Binder variants against a DUF6968 domain-containing protein

The target was a DUF6968 domain-containing protein from Sorangium cellulosum.

Target sequence: MENVWAERKLTFIPHGSDERFFLFVWLGRPYTEPGKVWRVDLEIQQGTDEPLRTHASGDDSMQALQTALAAIPGLLSKWRDRGRLTWEGSDGTGFGD

Starting minibinder sequence: SPYTPEEIVEMVRQAVIEAVRGKGYKAEDFSFLGFRDWFIENVGDEYTSEERRAYFRVLLKTLEEL

Here is the predicted structure of the unmutated complex.
């Protein structure tokens, strides 16, 4: 994404492991082109790994943001299925999961 | 930009070492948005988001080594 606009840093703890990884959730600035839907880019990066990249869309910039935030719990299932996610030392991610 | 890529890598590494060893920062005190602000102020504002994220990976690797 061209412009990281919002960030949440989570901790990922794989099942059966002492290892901990930072998990960065990045949300881009909403953007559009004339006559097109609004888009918000999303990236999720574990440590220094290649990020998972996707986007959300909406009829306006607000709807694109709402759709992006609503999509994050589902994107995090890749990690939640393989371990625990914490935010600021507490179980959970704060994204309504 | 007045700096080569190698110079920027060294600037980032030394900033991380000073934050951790000099100022007592822990790994959890680092963020990309905090790094971006430092980078703009100390290195320059002419870099792309992708370039700054690549240099953020230098920060993350330096933290792993410490």
């Amino acid at each position: 994404m061209e412009n990281v606009w919002a960030e949440r840093k989570l901790t990922f703890i794989p099942h059966g492991s002492d290892e901990r990884f930072f998990l960065f959730v990045w949300l881009g600035r909403p953007y559009t082109e004339p006559g097109k839907v609004w888009r918000v880019d999303l990236e999720i990066q574990q440590g220094t790994d290649e990020p998972l990249r996707t986007h959300a869309s909406g009829d306006d910039s607000m709807q694109a943001l709402q759709t992006a935030l609503a999509a994050i719990p589902g994107l995090l299932s890749k990690w939640r299925d393989r371990g625990r996610l914490t935010w600021e030392g507490s179980d959970g991610t704060g994204f309504g999961d | 930009s007045p700096y080569t890529p190698e110079e920027i890598v060294e600037m980032v590494r030394q900033a991380v070492i000073e934050a951790v060893r000099g100022k007592g920062y822990k790994a959890e005190d680092f963020s990309f948005l905090g790094f971006r602000d430092w980078f703009i102020e100390n290195v320059g504002d002419e870099y792309t988001s992708e370039e700054r994220r690549a240099y953020f990976r230098v920060l993350l690797k330096t933290l792993e080594e410490l």

All structures and binding outcomes described here were predicted by computation, and none was measured.

Trial 1 introduced S31T/R53K into the starting binder and greatly increased its predicted affinity. At position 53, in helix 3, lysine kept the arginine's packing against target Trp26 and its salt bridge to Glu43, but dropped a hydrogen bond to the Met1 backbone, which binder Ser49 now bonded instead. Binder Glu50 gained a salt bridge to target Arg53, and binder Lys61 reached target Thr48. Loop residue 31 only grazed target Glu7 in either form. Neither mutation could be credited alone, and both were carried forward in the template, the best design so far.

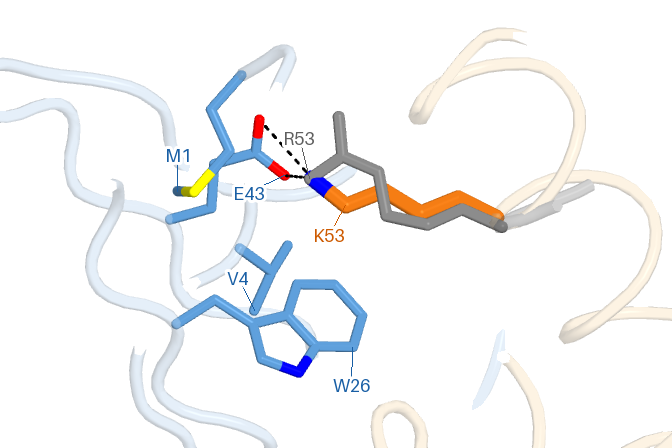
R53K near target Met1, Val4, Trp26 and Glu43, with the old side chain in gray, the new one in orange and target residues in blue. These views use one predicted model apiece and draw its polar contacts as dashes; a bond that most other predictions lack is treated as absent in the text.

In trial 2, the sequence containing K53H/R57E was predicted to bind far more loosely than the template. In helix 3, Lys53 had paired with target Glu43 and Arg57 had rested against target Thr48. The variant could not be placed reliably, so its contacts were unknown. Removing two positive charges and adding a negative one plausibly suited this acidic target poorly.

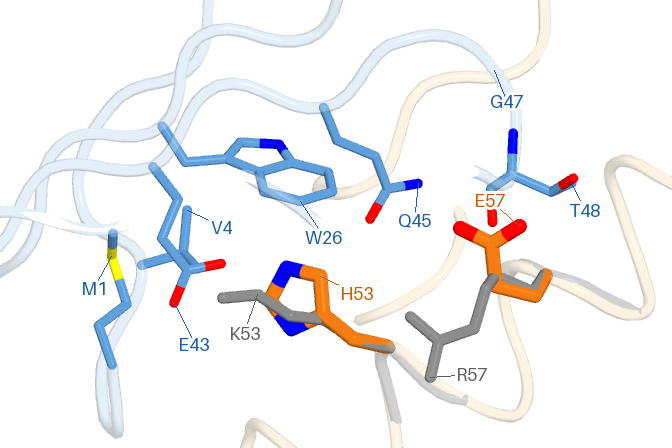
K53H/R57E laid onto the template's pose, with target residues including Trp26, Glu43, Gln45 and Thr48.

Trial 3 tested T31K/F32Y, and the computed consequence for complex formation was a loss. Tyr32, in helix 2, kept the phenylalanine's contacts with target Val4, Trp26 and Glu7, while Lys31 only brushed target Glu7 and Lys9. Binder Glu50 lost its hydrogen bond to the target's Met1 backbone. A hydroxyl in a nonpolar site, or a positive charge beside Lys9, could have been responsible.

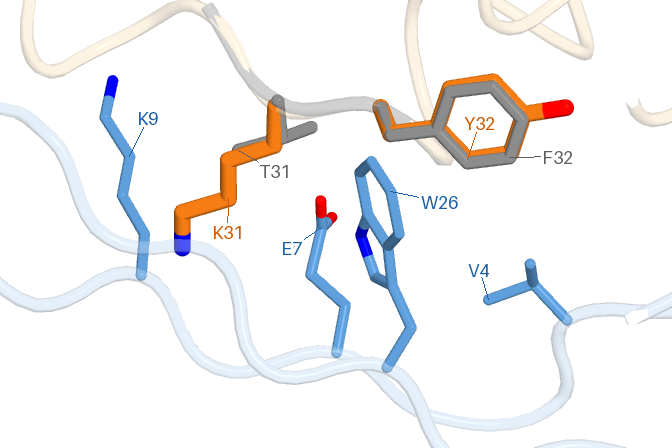
T31K/F32Y with target Val4, Glu7, Lys9 and Trp26.

In trial 4, modelled engagement of the target by the A27L/L33Y variant waned sharply. Loop residue Ala27 had lain against target Phe22 and hydrogen-bonded through its backbone to Lys9, whereas leucine made no lasting contact. Tyr33, in helix 2, added hydrogen bonds to the target backbone at Val4 and Trp5, but binder Arg36, Ser49 and Leu60 each lost a contact. The extra bulk may have shifted how the binder sat.

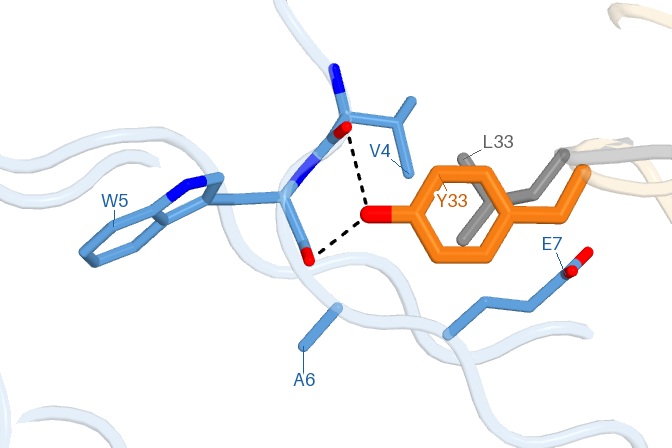
L33Y beside target Val4, Trp5, Ala6 and Glu7.

Trial 5 altered the binder by Q14D/E28D, and its predicted grip tightened. Loop residue Asp28 retained the backbone hydrogen bond to target Lys9, and added a salt bridge to Arg20 and packing against Phe22. Position 14, in helix 1, had no stable target contact before or after. This pointed to the shorter acid at 28 as the likelier contributor, though it was not tested alone. Both mutations entered the template.

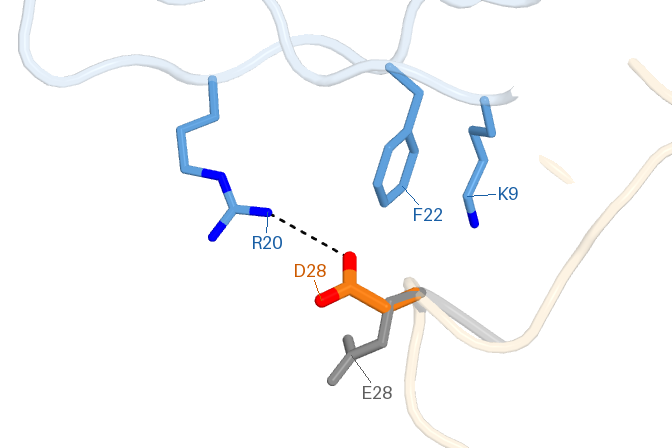
E28D with target Lys9, Arg20 and Phe22.

In trial 6, the A27P change did not appreciably alter predicted affinity. Like alanine, proline touched target Phe22 and kept the backbone hydrogen bond to Lys9. The loop apparently accommodated this compact ring without benefiting from it, and the template kept Ala27.

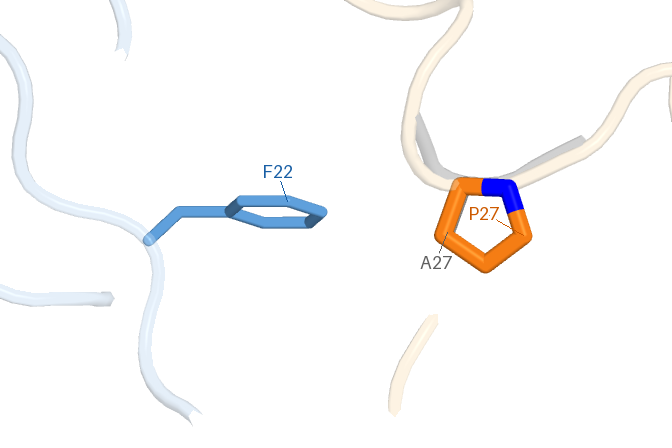
A27P next to target Phe22.

The sequence containing R57Y, in trial 7, was predicted to bind much more loosely. Tyrosine preserved the arginine's hydrogen bond to target Gln45 and its contact with target Thr48, and also leaned on Gln45. However, binder Lys61 left target Thr48, and binder Lys53 came close to the like charge of target Arg53. These modest changes did not fully explain so large a drop.

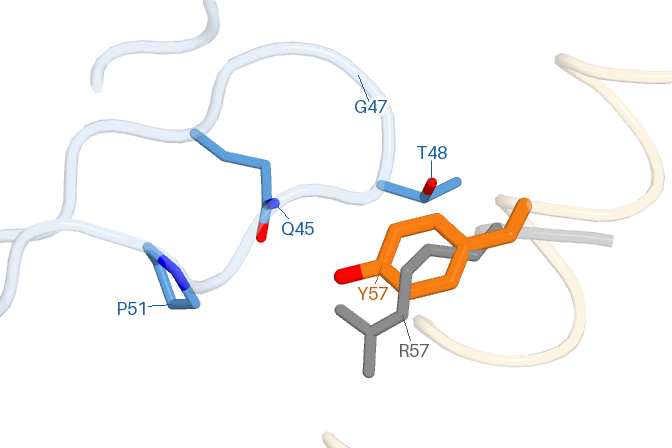
R57Y among target Gln45, Gly47, Thr48 and Pro51.

Trial 8 combined T48R/K53I, and the predicted result for complex formation was a large loss. In the binder loop before helix 3, Arg48 formed a salt bridge with target Glu2, where threonine had made no stable contact. Ile53 still met target Trp26 but could not pair with Glu43, and binder Arg57 left target Thr48 and neared target Arg53. The new salt bridge apparently could not offset these losses.

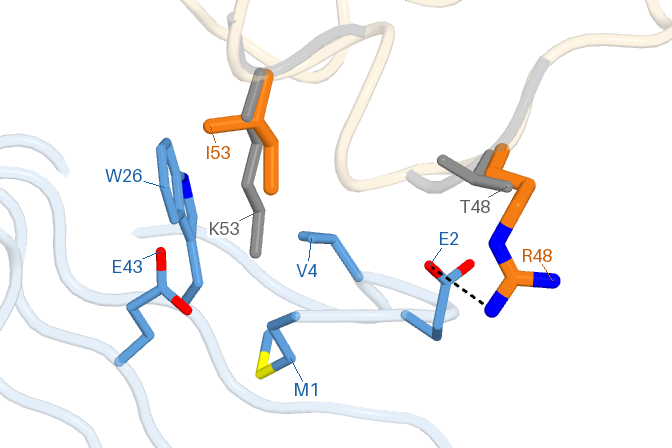
T48R/K53I with target Met1, Glu2, Val4, Trp26 and Glu43.

In trial 9, computed engagement by the L33M/S49N variant weakened. Met33 extended the leucine's packing on target Val4 and Glu7 to Trp5 and Ala6. Asn49, at the start of helix 3, exchanged the serine's hydrogen bond to the target's Met1 backbone for bonds with Glu2. The contacts looked no poorer and did not account for the result.

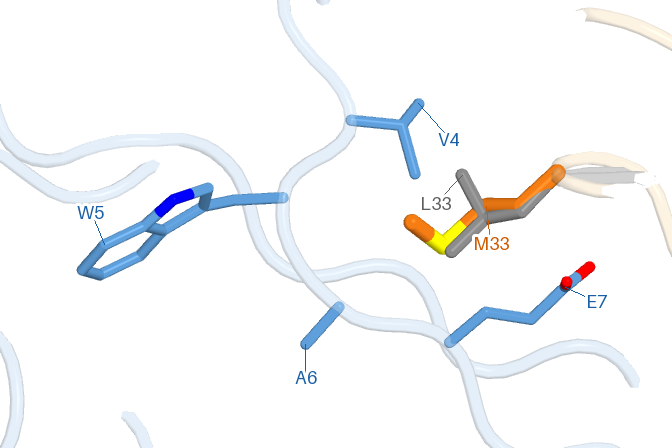
L33M alongside target Val4, Trp5, Ala6 and Glu7.

Trial 10 changed the binder by S49D alone, which tightened its modelled grip. Serine had bonded to the backbone of target Met1 and touched Glu2. Aspartate instead hydrogen-bonded to the backbone of Asn3 and Val4, bonded to Glu2 through its own backbone, and packed against Glu2 and Val4. Binder Thr48 and Glu50 also gained contacts with this N-terminal stretch, although Arg57 lost touch with target Thr48. A carboxylate readily accepts hydrogen bonds from exposed backbone amides, which probably explained the gain. S49D joined the template.

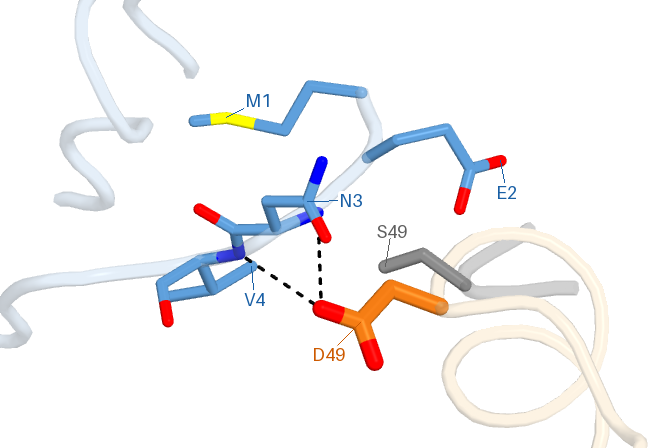
S49D with target Met1, Glu2, Asn3 and Val4.

In trial 11, the T31E mutation greatly decreased predicted affinity. Thr31 had made only glancing contact with target Glu7, yet the variant had no dependable binding pose. Repulsion between the new glutamate and Glu7 was one possible cause, but there were no contacts to confirm it.

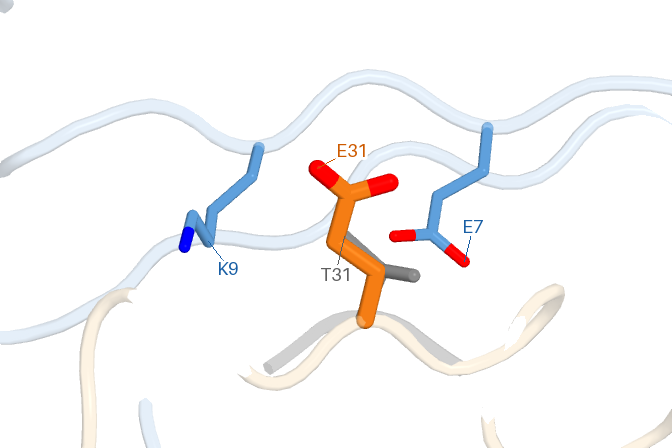
T31E near target Glu7 and Lys9.

The trial 12 sequence, containing F32L, was expected to bind more loosely. Leucine still packed against target Val4 and Trp26 and kept the backbone hydrogen bond to Glu7, while binder Thr48 lost contact with target Glu2. The flat phenyl ring probably fitted against Trp26 better than a smaller, branched side chain did.

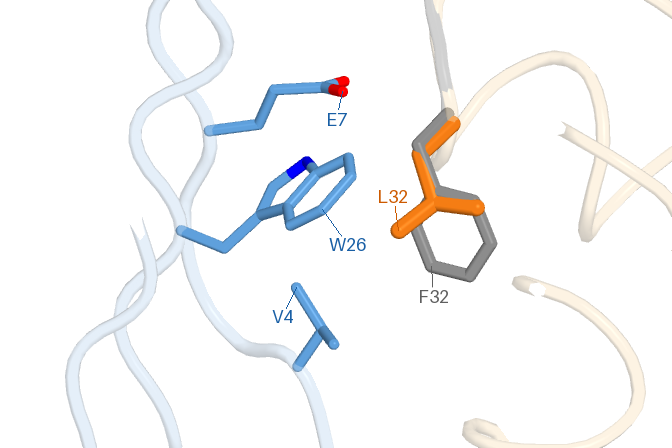
F32L with target Val4, Glu7 and Trp26.

Trial 13 paired T31R/T48N, with a large computed loss in complex formation. Arg31 lay against target Glu7 and Lys9, making more contact than threonine had, while Asn48 largely gave up the packing on target Glu2. Binder Ala27 left target Phe22, and binder Asp49 lost its hydrogen bonds to Glu2 and Asn3. Every long, charged residue tried at 31 had appeared in a poorer design, suggesting that size mattered, though only glutamate was tested alone.

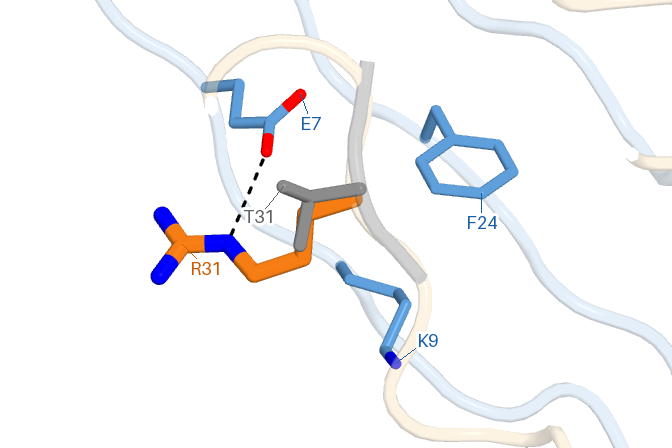
T31R with target Glu7, Lys9 and Phe24.

In trial 14, predicted engagement by the T48S/K53L variant waned. Leu53 kept the contact with target Trp26 but lacked the salt bridge to Glu43, and Ser48 scarcely reached target Glu2. Contacts along the target's N-terminus rearranged, with new bonds between the two backbones, but binder Asp49 lost its hydrogen bond to Asn3 and binder Leu33 came away from Val4. As with isoleucine, nonpolar packing at 53 seemed insufficient.

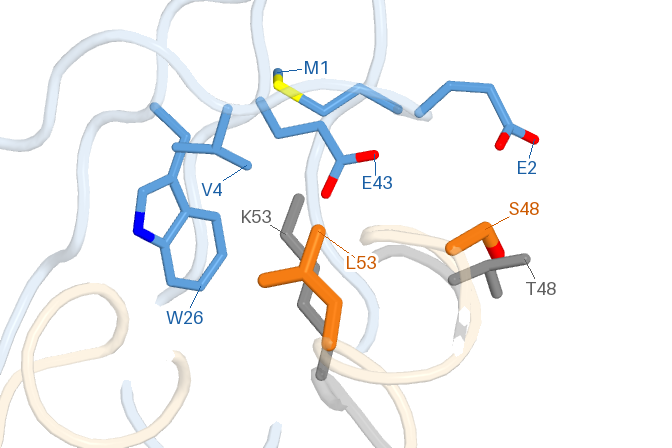
T48S/K53L with target Met1, Glu2, Val4, Trp26 and Glu43.

Trial 15 altered the binder by K53H, and its predicted grip loosened. Histidine, shorter than lysine and mostly uncharged at neutral pH, stayed against target Trp26 but formed no salt bridge with Glu43. Binder Thr48 gained a hydrogen bond to target Glu2, while binder Glu50 stopped packing against Met1. This single mutation gave the clearest support for a positive charge at binder position 53.

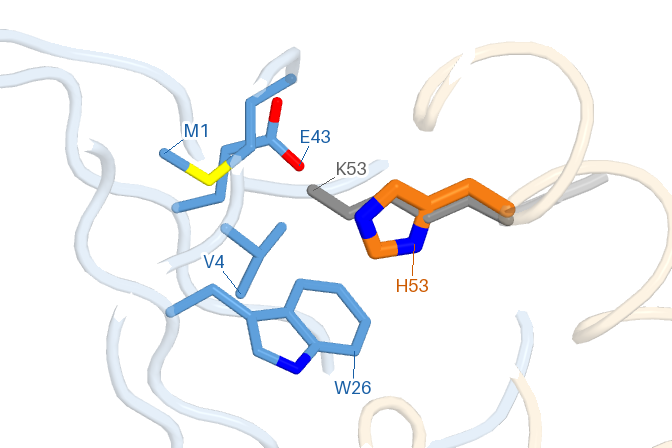
K53H near target Met1, Val4, Trp26 and Glu43.

In trial 16, the F56W change in helix 3 decreased computed affinity. Tryptophan rested on target Phe24 and Trp26 as phenylalanine had, and binder Glu50 lost its packing against target Met1. The larger ring found no new partner and may have crowded a site that phenylalanine already filled.

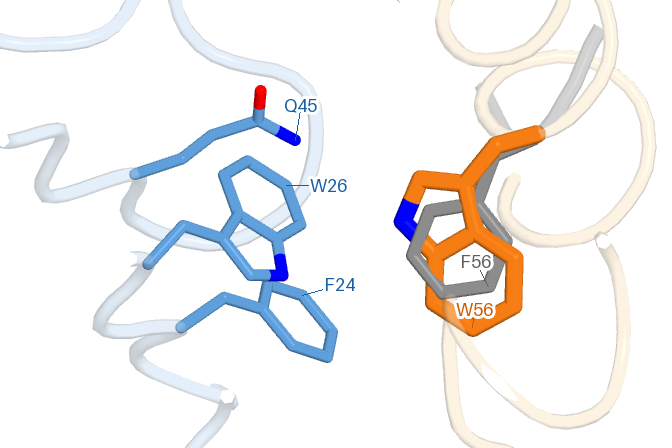
F56W with target Phe24, Trp26 and Gln45.

In trial 17, the sequence containing L33R/E64H was predicted to bind far more loosely. Leu33 had packed against target Val4 and Glu7, whereas Glu64, near the end of helix 3, had only skimmed target Thr48. No reliable pose emerged. Placing a charge against Val4 seemed the likelier problem, but the two mutations were not separated.

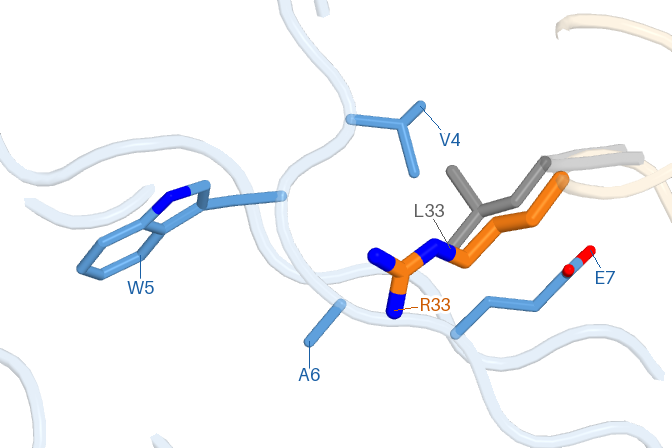
L33R beside target Val4, Trp5, Ala6 and Glu7.

Trial 18 tested R36P, and the predicted effect on complex formation was a large loss. Arg36 had hydrogen-bonded to the backbone of target Val4, and the variant could not be positioned with confidence. Proline cannot donate that bond, and it probably also distorted helix 2, which carried Phe32 and Leu33.

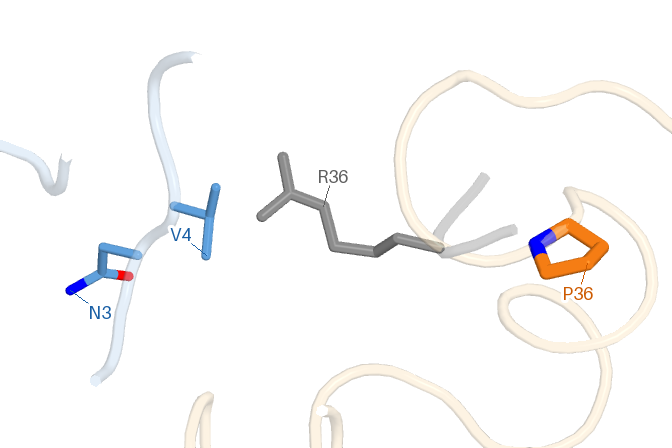
R36P laid onto the template's pose, with target Asn3 and Val4.

In trial 19, modelled engagement by the F32M/K61I variant fell steeply. Met32 kept its contacts with target Trp26 and Glu7 but lost Val4, and Ile61, in helix 3, retained little of the lysine's packing on target Thr48. Binder Asp28 gained a salt bridge to target Lys9, apparently too little to make up for thinner packing at two sites.

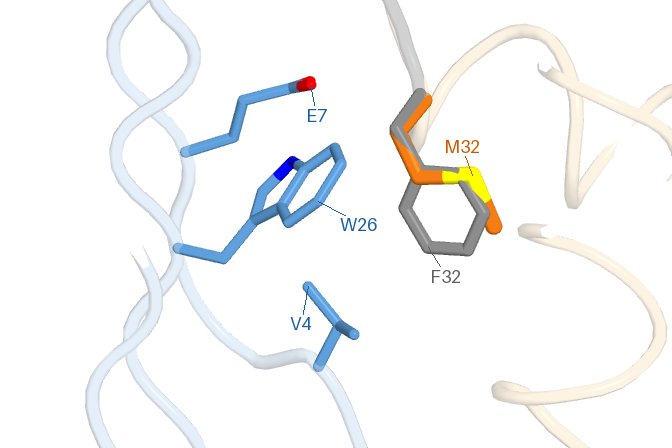
F32M with target Val4, Glu7 and Trp26.

The best design overall was the trial 10 variant, which carried Q14D/E28D/S31T/S49D/R53K. It was predicted to bind far better than the start, with a confidently modelled interface.

Final sequence: SPYTPEEIVEMVRDAVIEAVRGKGYKADDFTFLGFRDWFIENVGDEYTDEERKAYFRVLLKTLEEL

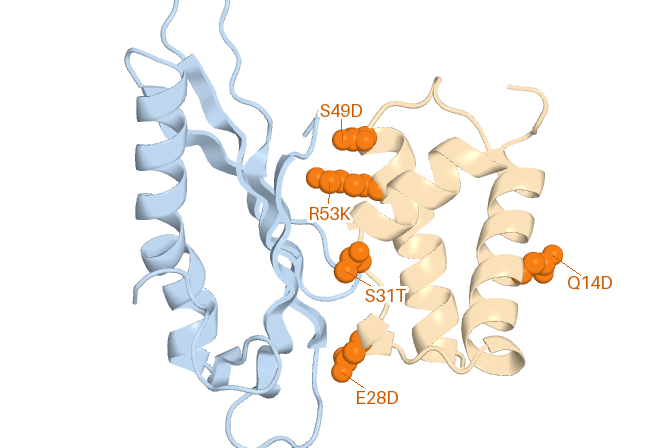
The whole final complex, with the target in pale blue, the binder in pale orange and side chains that differ from the start as orange spheres.

The predictions favored a binder with a closely fitted nonpolar center: Phe32 and Leu33 against target Val4, Phe32 and Phe56 against target Trp26, and Phe56 and Leu60 against target Phe24. Phenylalanine did better than leucine at 32 and tryptophan at 56. Beside this center, the binder backbone bonded to target Lys9 from positions 27, 28 and 30, and to target Glu7 from 32 and 33. The favored designs had compact side chains along this loop, with alanine or proline at 27, aspartate at 28 and threonine at 31.

Among polar contacts, the predictions favored aspartate at binder position 49 and arginine at 36 to hold the target's N-terminal backbone, lysine at 53 to lie on target Trp26 and pair with Glu43, and arginine at 57 by target Gln45. They argued against removing the charge at 53, tyrosine at 57, proline at 36 and long charged residues at 31. Leucine at 27 and replacements of Leu33 also looked unfavorable, although these were seen only in double mutants. Added contacts often failed to improve predicted binding, especially when existing ones were lost elsewhere.